# Fitting a helical minibinder to a bacterial deaminase/reductase

This site on a bacterial deaminase/reductase posed a mixed chemical problem. Its aliphatic and aromatic side chains offered nonpolar surface to cover, but among them lay charged and backbone groups that need polar partners when water is displaced. The starting binder was a 70-residue protein with two helices.

Target sequence: MKTEKSRITIHMVSSLDGFIAKKDGSVSWMHSKDTYEKGVELTKEYIAKFLESIDCYIMGSRTYEHAIELGWPYGEIPVFVLTNRNLKTDKKSVQFLSGDLNEIVSDRLKTQYENIWMVGGTMLTKEFLRLGLADEINITIIPTLLGSGTLFFDYIEKEISLHLKDVTAFKDGMVEIVYQIKKE

Starting binder: RRRRDRERERRLRRLLRFYRRLLRRAERMIRRARRRRRDDDDDDDYDDLNELQRMYGFLLFIASRLERRM

Co-folded model of the target and the binder:
Amino acid sequence: MKTEKSRITIHMVSSLDGFIAKKDGSVSWMHSKDTYEKGVELTKEYIAKFLESIDCYIMGSRTYEHAIELGWPYGEIPVFVLTNRNLKTDKKSVQFLSGDLNEIVSDRLKTQYENIWMVGGTMLTKEFLRLGLADEINITIIPTLLGSGTLFFDYIEKEISLHLKDVTAFKDGMVEIVYQIKKE
Amino acid sequence: RRRRDRERERRLRRLLRFYRRLLRRAERMIRRARRRRRDDDDDDDYDDLNELQRMYGFLLFIASRLERRM
Repeated sequence: MKTEKSRITIHMVSSLDGFIAKKDGSVSWMHSKDTYEKGVELTKEYIAKFLESIDCYIMGSRTYEHAIELGWPYGEIPVFVLTNRNLKTDKKSVQFLSGDLNEIVSDRLKTQYENIWMVGGTMLTKEFLRLGLADEINITIIPTLLGSGTLFFDYIEKEISLHLKDVTAFKDGMVEIVYQIKKE
Repeated sequence: RRRRDRERERRLRRLLRFYRRLLRRAERMIRRARRRRRDDDDDDDYDDLNELQRMYGFLLFIASRLERRM
């Protein structure tokens, strides 16, 4: 049975001008050096609550392989790797799923999990947007114009309407925006 | 109470050390992906570099918030 509050969230950290990565791979721009006196103070409790709120992660096979090499940042939270590749794992929390994405979402994910976090990669994320399977976008904006790089949304082939759910401005000048993706 | 607060604080410190370790690993993986791109024109290497930077951004988002006033 589908939960009433089940949703798939796409998260990203981007520059104000929409880039998520630089061609040279540098990441120093993600370290905000700004201050905003009126901003919300993020506490350790907020981050702990955020991490505890995630019911499962979904990702493509390349993202899974990077997470293995990295040292596995997802703990024991269920992870679904959506792939047609024949992969094996010794992690009890990981399942590999193949087939129709609409059926995977409706039959395996939204029947069991409320807060479903889309980790990536770019191609899987684009396909979820194209098929209308993503429900929310959560974006953290770094107070920087990069001027070039990799756009997160440069592969969207249609106009998609959004509903604003929340905006938070933080003391380090970052802005978090949550949009609900309208379905029609 | 105060015992609960101390245990929670110790857990958050361990979590911070874990994410800091992951950030260092991500930086090494990014450097390696950069070298592959300079030595190879494979488009898959560009996708790896982009995805690793996306992972770095998420890890940094968590770690930076855990660092505040330990």

All structures and binding outcomes were computed, and none was tested by experiment. Each candidate was made from, and compared with, the current lead, initially the starting binder.

## Alanine in place of Leu59

Alanine in place of Leu59, in the binder's second helix, was predicted to be severely damaging. Leucine had rested against target Leu70, whereas alanine made no lasting contact. Its methyl group was probably too short to cover this nonpolar patch. The mutation was dropped.

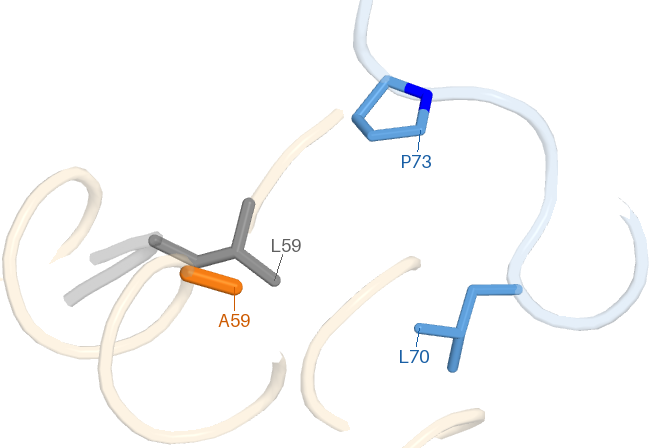
Alanine (orange) in place of binder Leu59 (gray), with target Leu70 and Pro73 (blue). Here and below, any dashes link polar atoms that lie close in one sampled model; the text goes by what most predictions agree on, which may be fewer bonds.

## Leucine in place of Tyr56, alanine in place of Arg65

With leucine in place of Tyr56 and alanine in place of Arg65, both in the second helix, predicted binding was greatly reduced. Leucine still touched target Val27 but lost tyrosine's contact with target Met30 and its hydrogen bond to target His31. Alanine preserved contact with target Leu42 and Ile47, although it removed bulk and a positive charge. Either mutation could have been responsible, and neither was kept.

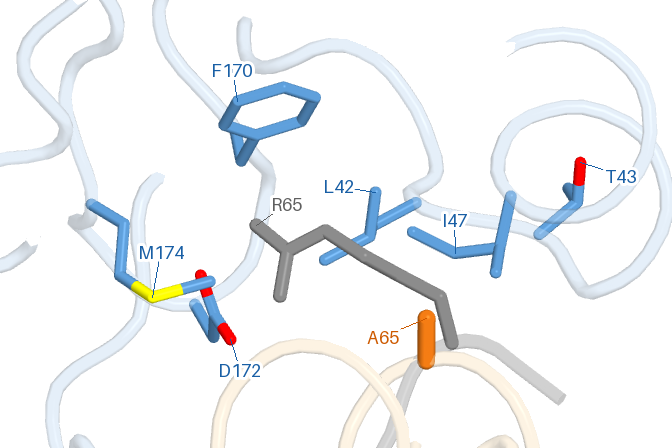
Alanine in place of binder Arg65, with target Leu42, Ile47, Phe170 and Asp172.

## Isoleucine in place of Gly57

Isoleucine in place of Gly57 improved predicted binding. Glycine, midway along the second helix, had only grazed target Val13 and Met30. Isoleucine packed against both and also reached target Ile20 and Trp29, suggesting that its branched hydrocarbon filled a vacant hydrophobic pocket. This candidate became the current lead.

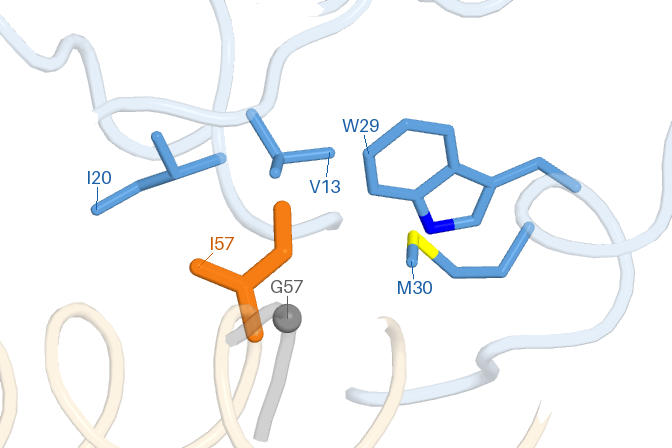
Isoleucine in place of binder Gly57, with target Val13, Ile20, Trp29 and Met30.

## Glycine in place of Phe18, threonine in place of Arg32

Glycine in place of Phe18 and threonine in place of Arg32 were together predicted to be tolerated. The first helix gave up phenylalanine's contact with target Pro73 and arginine's salt bridge to target Glu69, and neither replacement found a steady partner. Those interactions apparently contributed little overall. The current lead stood.

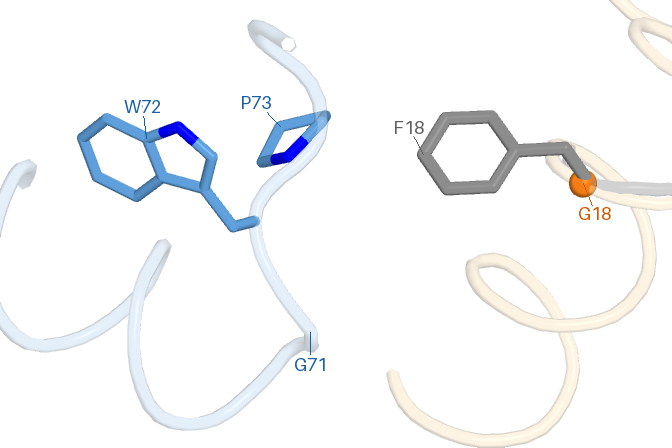
Glycine in place of binder Phe18, with target Gly71, Trp72 and Pro73.

## Glutamate in place of Asp47, valine in place of Arg69

Glutamate in place of Asp47 with valine in place of Arg69, toward opposite ends of the second helix, was predicted to be advantageous. Aspartate had lacked a steady partner, but glutamate, one methylene longer, formed a salt bridge with target Arg62. Arginine had merely brushed the like-charged target Lys44, while valine settled against target Leu42, Thr43, Lys44 and Ile47. Better charge pairing, added nonpolar contact or both could explain the gain. Both mutations were carried forward.

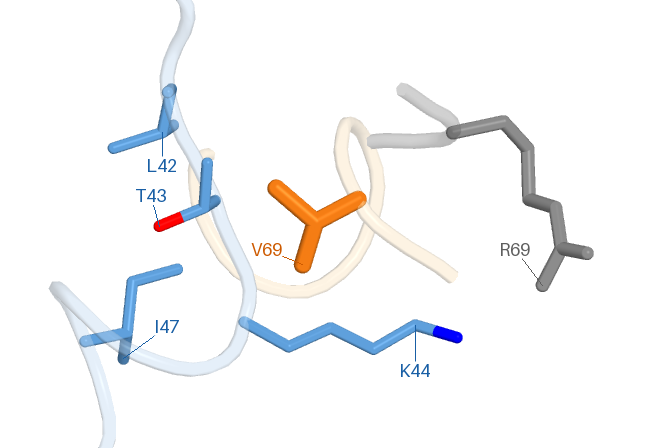
Valine in place of binder Arg69, with target Leu42, Thr43, Lys44 and Ile47.

## Histidine in place of Asn50, isoleucine in place of Glu51, glutamine in place of Arg54

Histidine in place of Asn50, isoleucine in place of Glu51 and glutamine in place of Arg54, all in the second helix, together improved predicted binding. Asparagine had scarcely reached target Thr150. Histidine lay against target Ile20, Thr122, Thr150 and Phe152 and hydrogen-bonded to the target backbone at Leu151 and Phe152.

Isoleucine surrendered glutamate's hydrogen bonds to target Thr63 and Thr122 but contacted target Arg62, Thr63, His66 and Gly121. Glutamine stayed against target Phe152, exchanging arginine's hydrogen bonds to target Thr122 and Phe152 for one to the backbone of target Val119. This region may have suited neutral side chains, which cost less to remove from water, although no mutation was tested separately. All three entered the current lead.

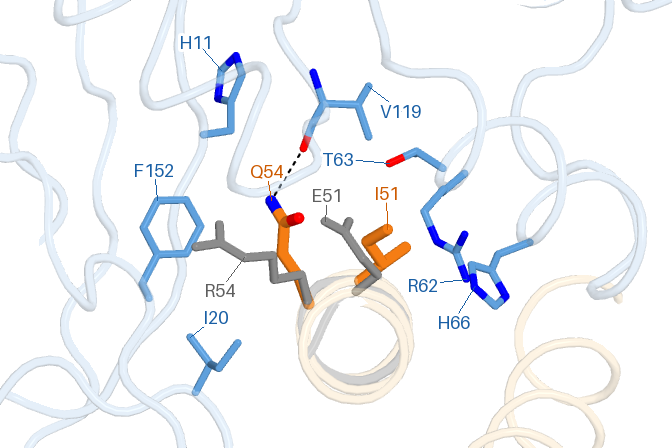
Isoleucine in place of binder Glu51 and glutamine in place of Arg54, with target Arg62, Thr63, His66, Val119 and Phe152.

## Tyrosine in place of Met55, lysine in place of Leu60

Tyrosine in place of Met55 and lysine in place of Leu60, both in the second helix, reduced predicted binding. Methionine had contacted target Thr63, His66 and Ala67. Tyrosine kept only the last of these, reaching instead to target Leu70, Pro73 and the Gly71 backbone. Lysine retained leucine's contact with target Met30 but lost target Val27, and its charge may have been ill suited to that nonpolar surface. The pair was discarded.

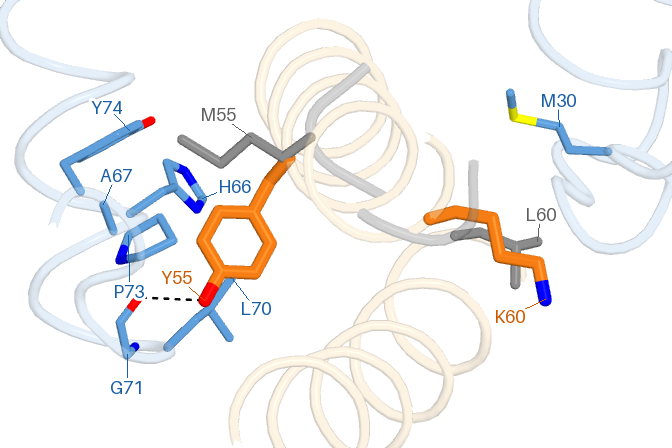
Tyrosine in place of binder Met55 and lysine in place of Leu60, with target Met30, Ala67, Leu70, Gly71 and Pro73.

## Tyrosine in place of Met55

On its own, tyrosine in place of Met55 was predicted to be damaging. It again abandoned target Thr63 and His66 and hydrogen-bonded to the backbone of target Gly71. In the first helix, binder Phe18, Leu22 and Met29 lost their respective contacts with target Pro73, Leu70 and Glu69. The rigid ring probably disturbed packing that flexible methionine allowed, outweighing the new hydrogen bond. Methionine stayed.

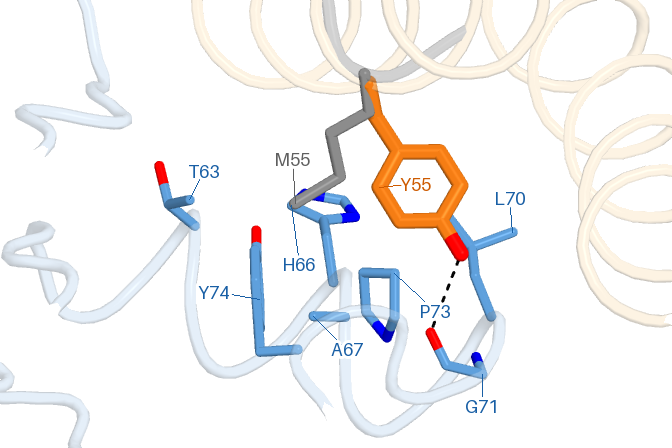
Tyrosine in place of binder Met55, with target Thr63, His66, Ala67, Leu70, Gly71 and Pro73.

## Arginine in place of Met29, tyrosine in place of Met55, phenylalanine in place of Leu59

Combining arginine in place of Met29, tyrosine in place of Met55 and phenylalanine in place of Leu59 reduced predicted binding. On the first helix, arginine gained a salt bridge to target Glu69 but lost methionine's contact with target His66. Tyrosine again left target Thr63 and His66, now hydrogen-bonding to target Tyr74, while phenylalanine met target Pro73 more fully than leucine had. Tyrosine alone could plausibly account for the decline. The current lead was retained.

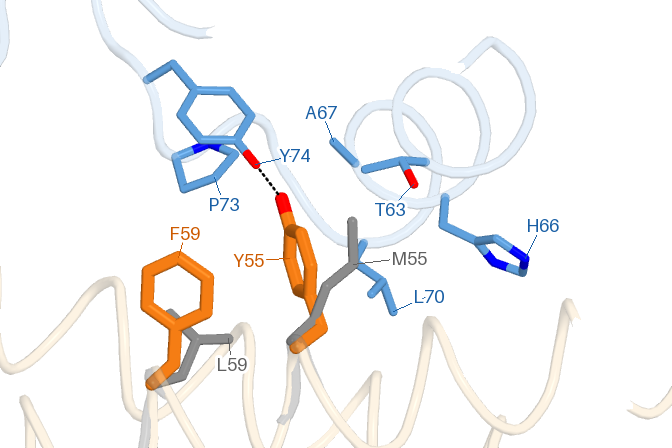
Tyrosine in place of binder Met55 and phenylalanine in place of Leu59, with target Thr63, His66, Leu70, Pro73 and Tyr74.

## Glutamine in place of Tyr56

Glutamine in place of Tyr56 left predicted binding essentially unchanged. In the current lead, tyrosine's only steady partner was target Val27, which glutamine just skimmed. The aromatic ring thus seemed dispensable in this background, but the mutation was not adopted.

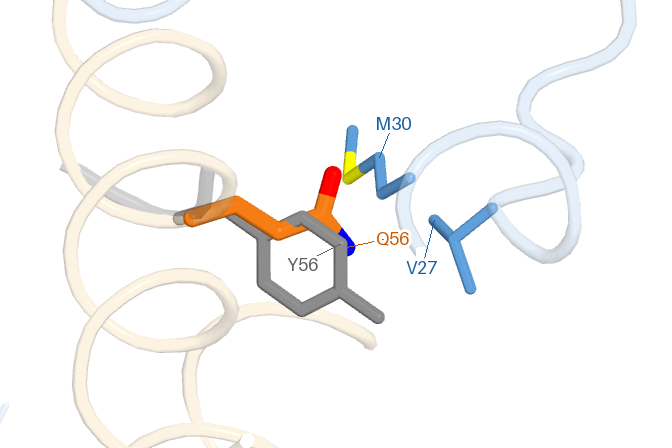
Glutamine in place of binder Tyr56, with target Val27 and Met30.

## Tyrosine in place of Arg25

Tyrosine in place of Arg25, in the first helix, was predicted to be strongly damaging. Both residues touched target Leu70, but only arginine hydrogen-bonded to the backbone of target Glu69. The binder shifted on the target, and its Leu22 lost target Gly71 and Pro73. Arginine's long, flexible donor may have helped position the helix, or the ring may have fitted poorly. Arginine was kept.

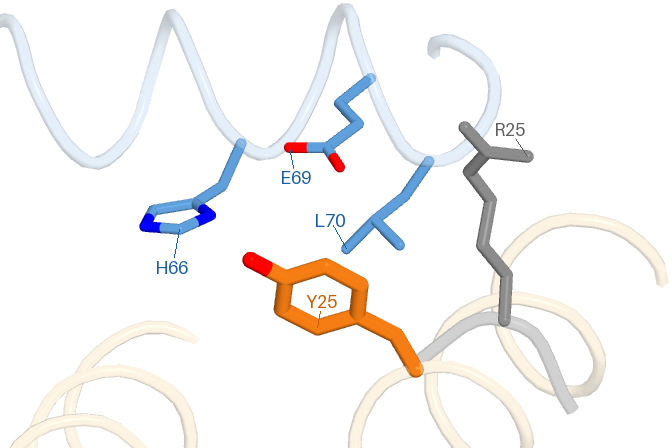
Tyrosine in place of binder Arg25, with target His66, Glu69 and Leu70.

## Tryptophan in place of Phe58

Tryptophan in place of Phe58, in the second helix, was predicted to be tolerated. The larger ring preserved contacts with target Val13, Phe50 and Trp117 and added target His11. Meanwhile, binder Gln54 lost its hydrogen bond to target Val119, and binder Phe61 parted from target Met174. Gains and losses may have cancelled, and phenylalanine remained.

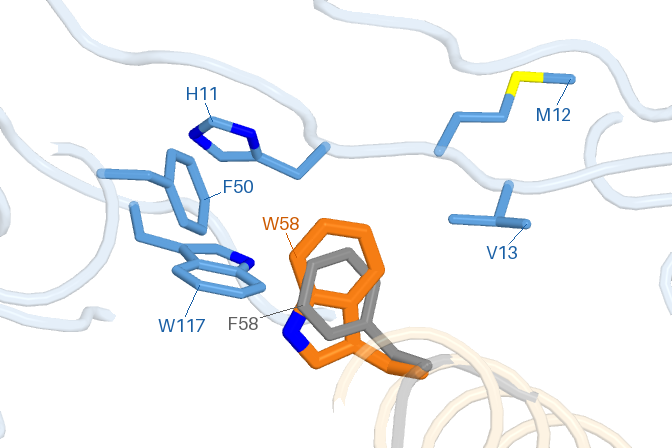
Tryptophan in place of binder Phe58, with target His11, Val13, Phe50 and Trp117.

## Methionine in place of Phe18

With methionine in place of Phe18, predicted binding was about the same. Methionine covered target Pro73 as the ring had done. Together with the earlier tolerance of glycine, this suggested an undemanding position. The current lead did not change.

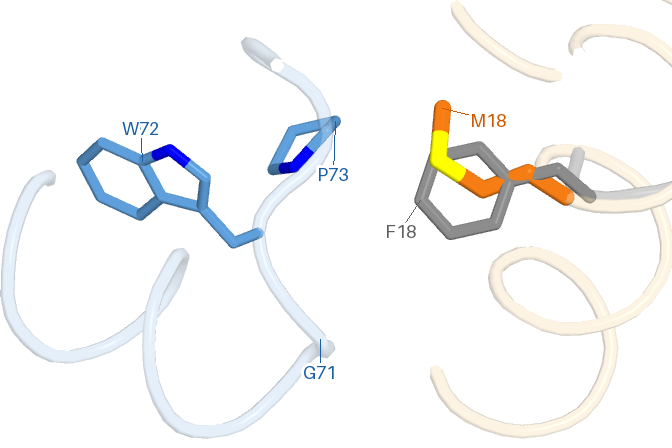
Methionine in place of binder Phe18, with target Gly71, Trp72 and Pro73.

## Phenylalanine in place of Leu59

By itself, phenylalanine in place of Leu59 was predicted to be tolerated. Leucine now made only glancing contact with target Leu70 and Pro73. Phenylalanine pressed against the proline, but binder Met55 lost target Thr63 and His66. Given the alanine result, the position appeared to need nonpolar bulk without rewarding more than leucine supplied. Leucine was retained.

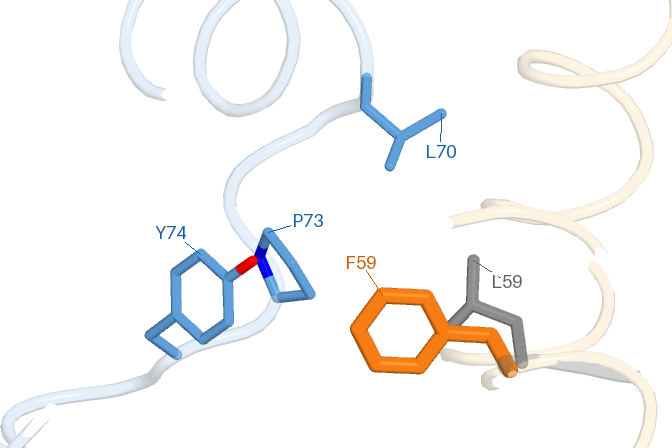
Phenylalanine in place of binder Leu59, with target Leu70, Pro73 and Tyr74.

## Tyrosine in place of Arg25, leucine in place of His50, isoleucine in place of Gln54

Tyrosine in place of Arg25, leucine in place of His50 and isoleucine in place of Gln54 sharply reduced predicted binding. All three positions lost their hydrogen bonds to the target backbone, and the binder moved. Leucine only grazed target Ala21, Lys22 and Thr150, while isoleucine lay against target Ala21 and Thr150 instead of Phe152. Because the tyrosine was already very costly alone, the effect of the other two mutations remained uncertain. None was kept.

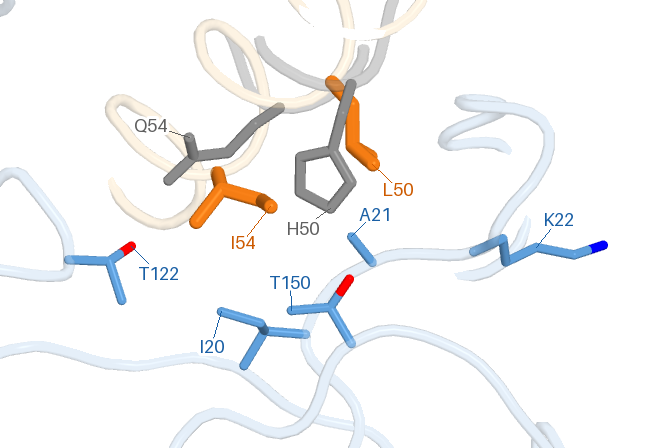
Leucine in place of binder His50 and isoleucine in place of Gln54, with the old binder overlaid on the new pose beside target Ile20, Ala21, Lys22, Thr122 and Thr150.

## Tyrosine in place of Met55, leucine in place of Tyr56, isoleucine in place of Leu66

A candidate with tyrosine in place of Met55, leucine in place of Tyr56 and isoleucine in place of Leu66 had greatly reduced predicted binding. Tyrosine again traded target Thr63 and His66 for Leu70, Gly71 and Pro73. Leucine maintained contact with target Val27, while isoleucine, late in the second helix, nearly lost touch with target Ile47. The decline exceeded that from tyrosine alone, implicating one or both added mutations, though the contacts did not clearly explain its size. The candidate was set aside.

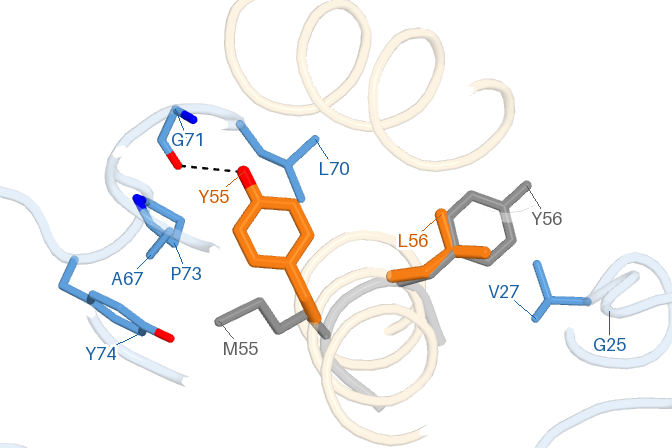
Tyrosine in place of binder Met55 and leucine in place of Tyr56, with target Val27, Ala67, Leu70, Gly71 and Pro73.

## The final design and the target's preferences

The best design carried glutamate in place of Asp47, histidine in place of Asn50, isoleucine in place of Glu51, glutamine in place of Arg54, isoleucine in place of Gly57 and valine in place of Arg69. Its interface was modelled with confidence, and predicted binding was greatly improved over the start.

Final binder: RRRRDRERERRLRRLLRFYRRLLRRAERMIRRARRRRRDDDDDDDYEDLHILQQMYIFLLFIASRLERVM

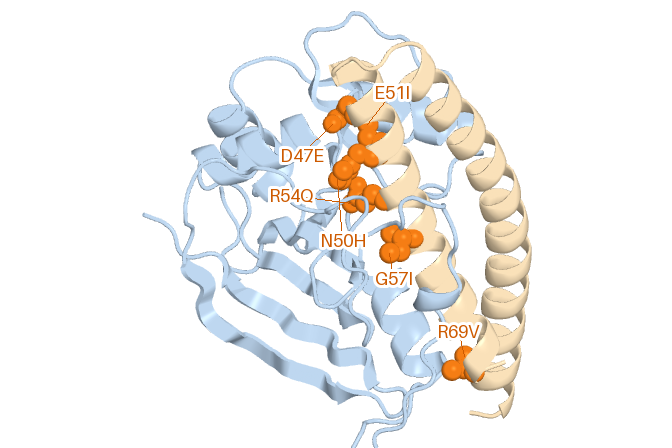
The final complex, with the target pale blue, the binder pale orange and side chains that differ from the start as orange spheres.

The predictions favored a second helix with a well-fitted nonpolar face. The clearest evidence was for binder Ile57, against target Val13, Ile20, Trp29 and Met30. Beside it, the binder fared best with flexible methionine at 55, an aromatic ring at 58 and leucine or phenylalanine at 59.

Other favored binder residues were supported only in groups: acidic Glu47 with nonpolar Val69, and nonpolar Ile51 with His50 and Gln54, which both hydrogen-bonded to the target backbone. On the first helix, the predictions favored keeping Arg25, another backbone partner, while positions 18 and 32 appeared permissive. They disfavored alanine at binder position 59 and tyrosine at 25 or 55. Leucine at 56 also warranted caution, since both candidates containing it fared very poorly, although it was never tested alone.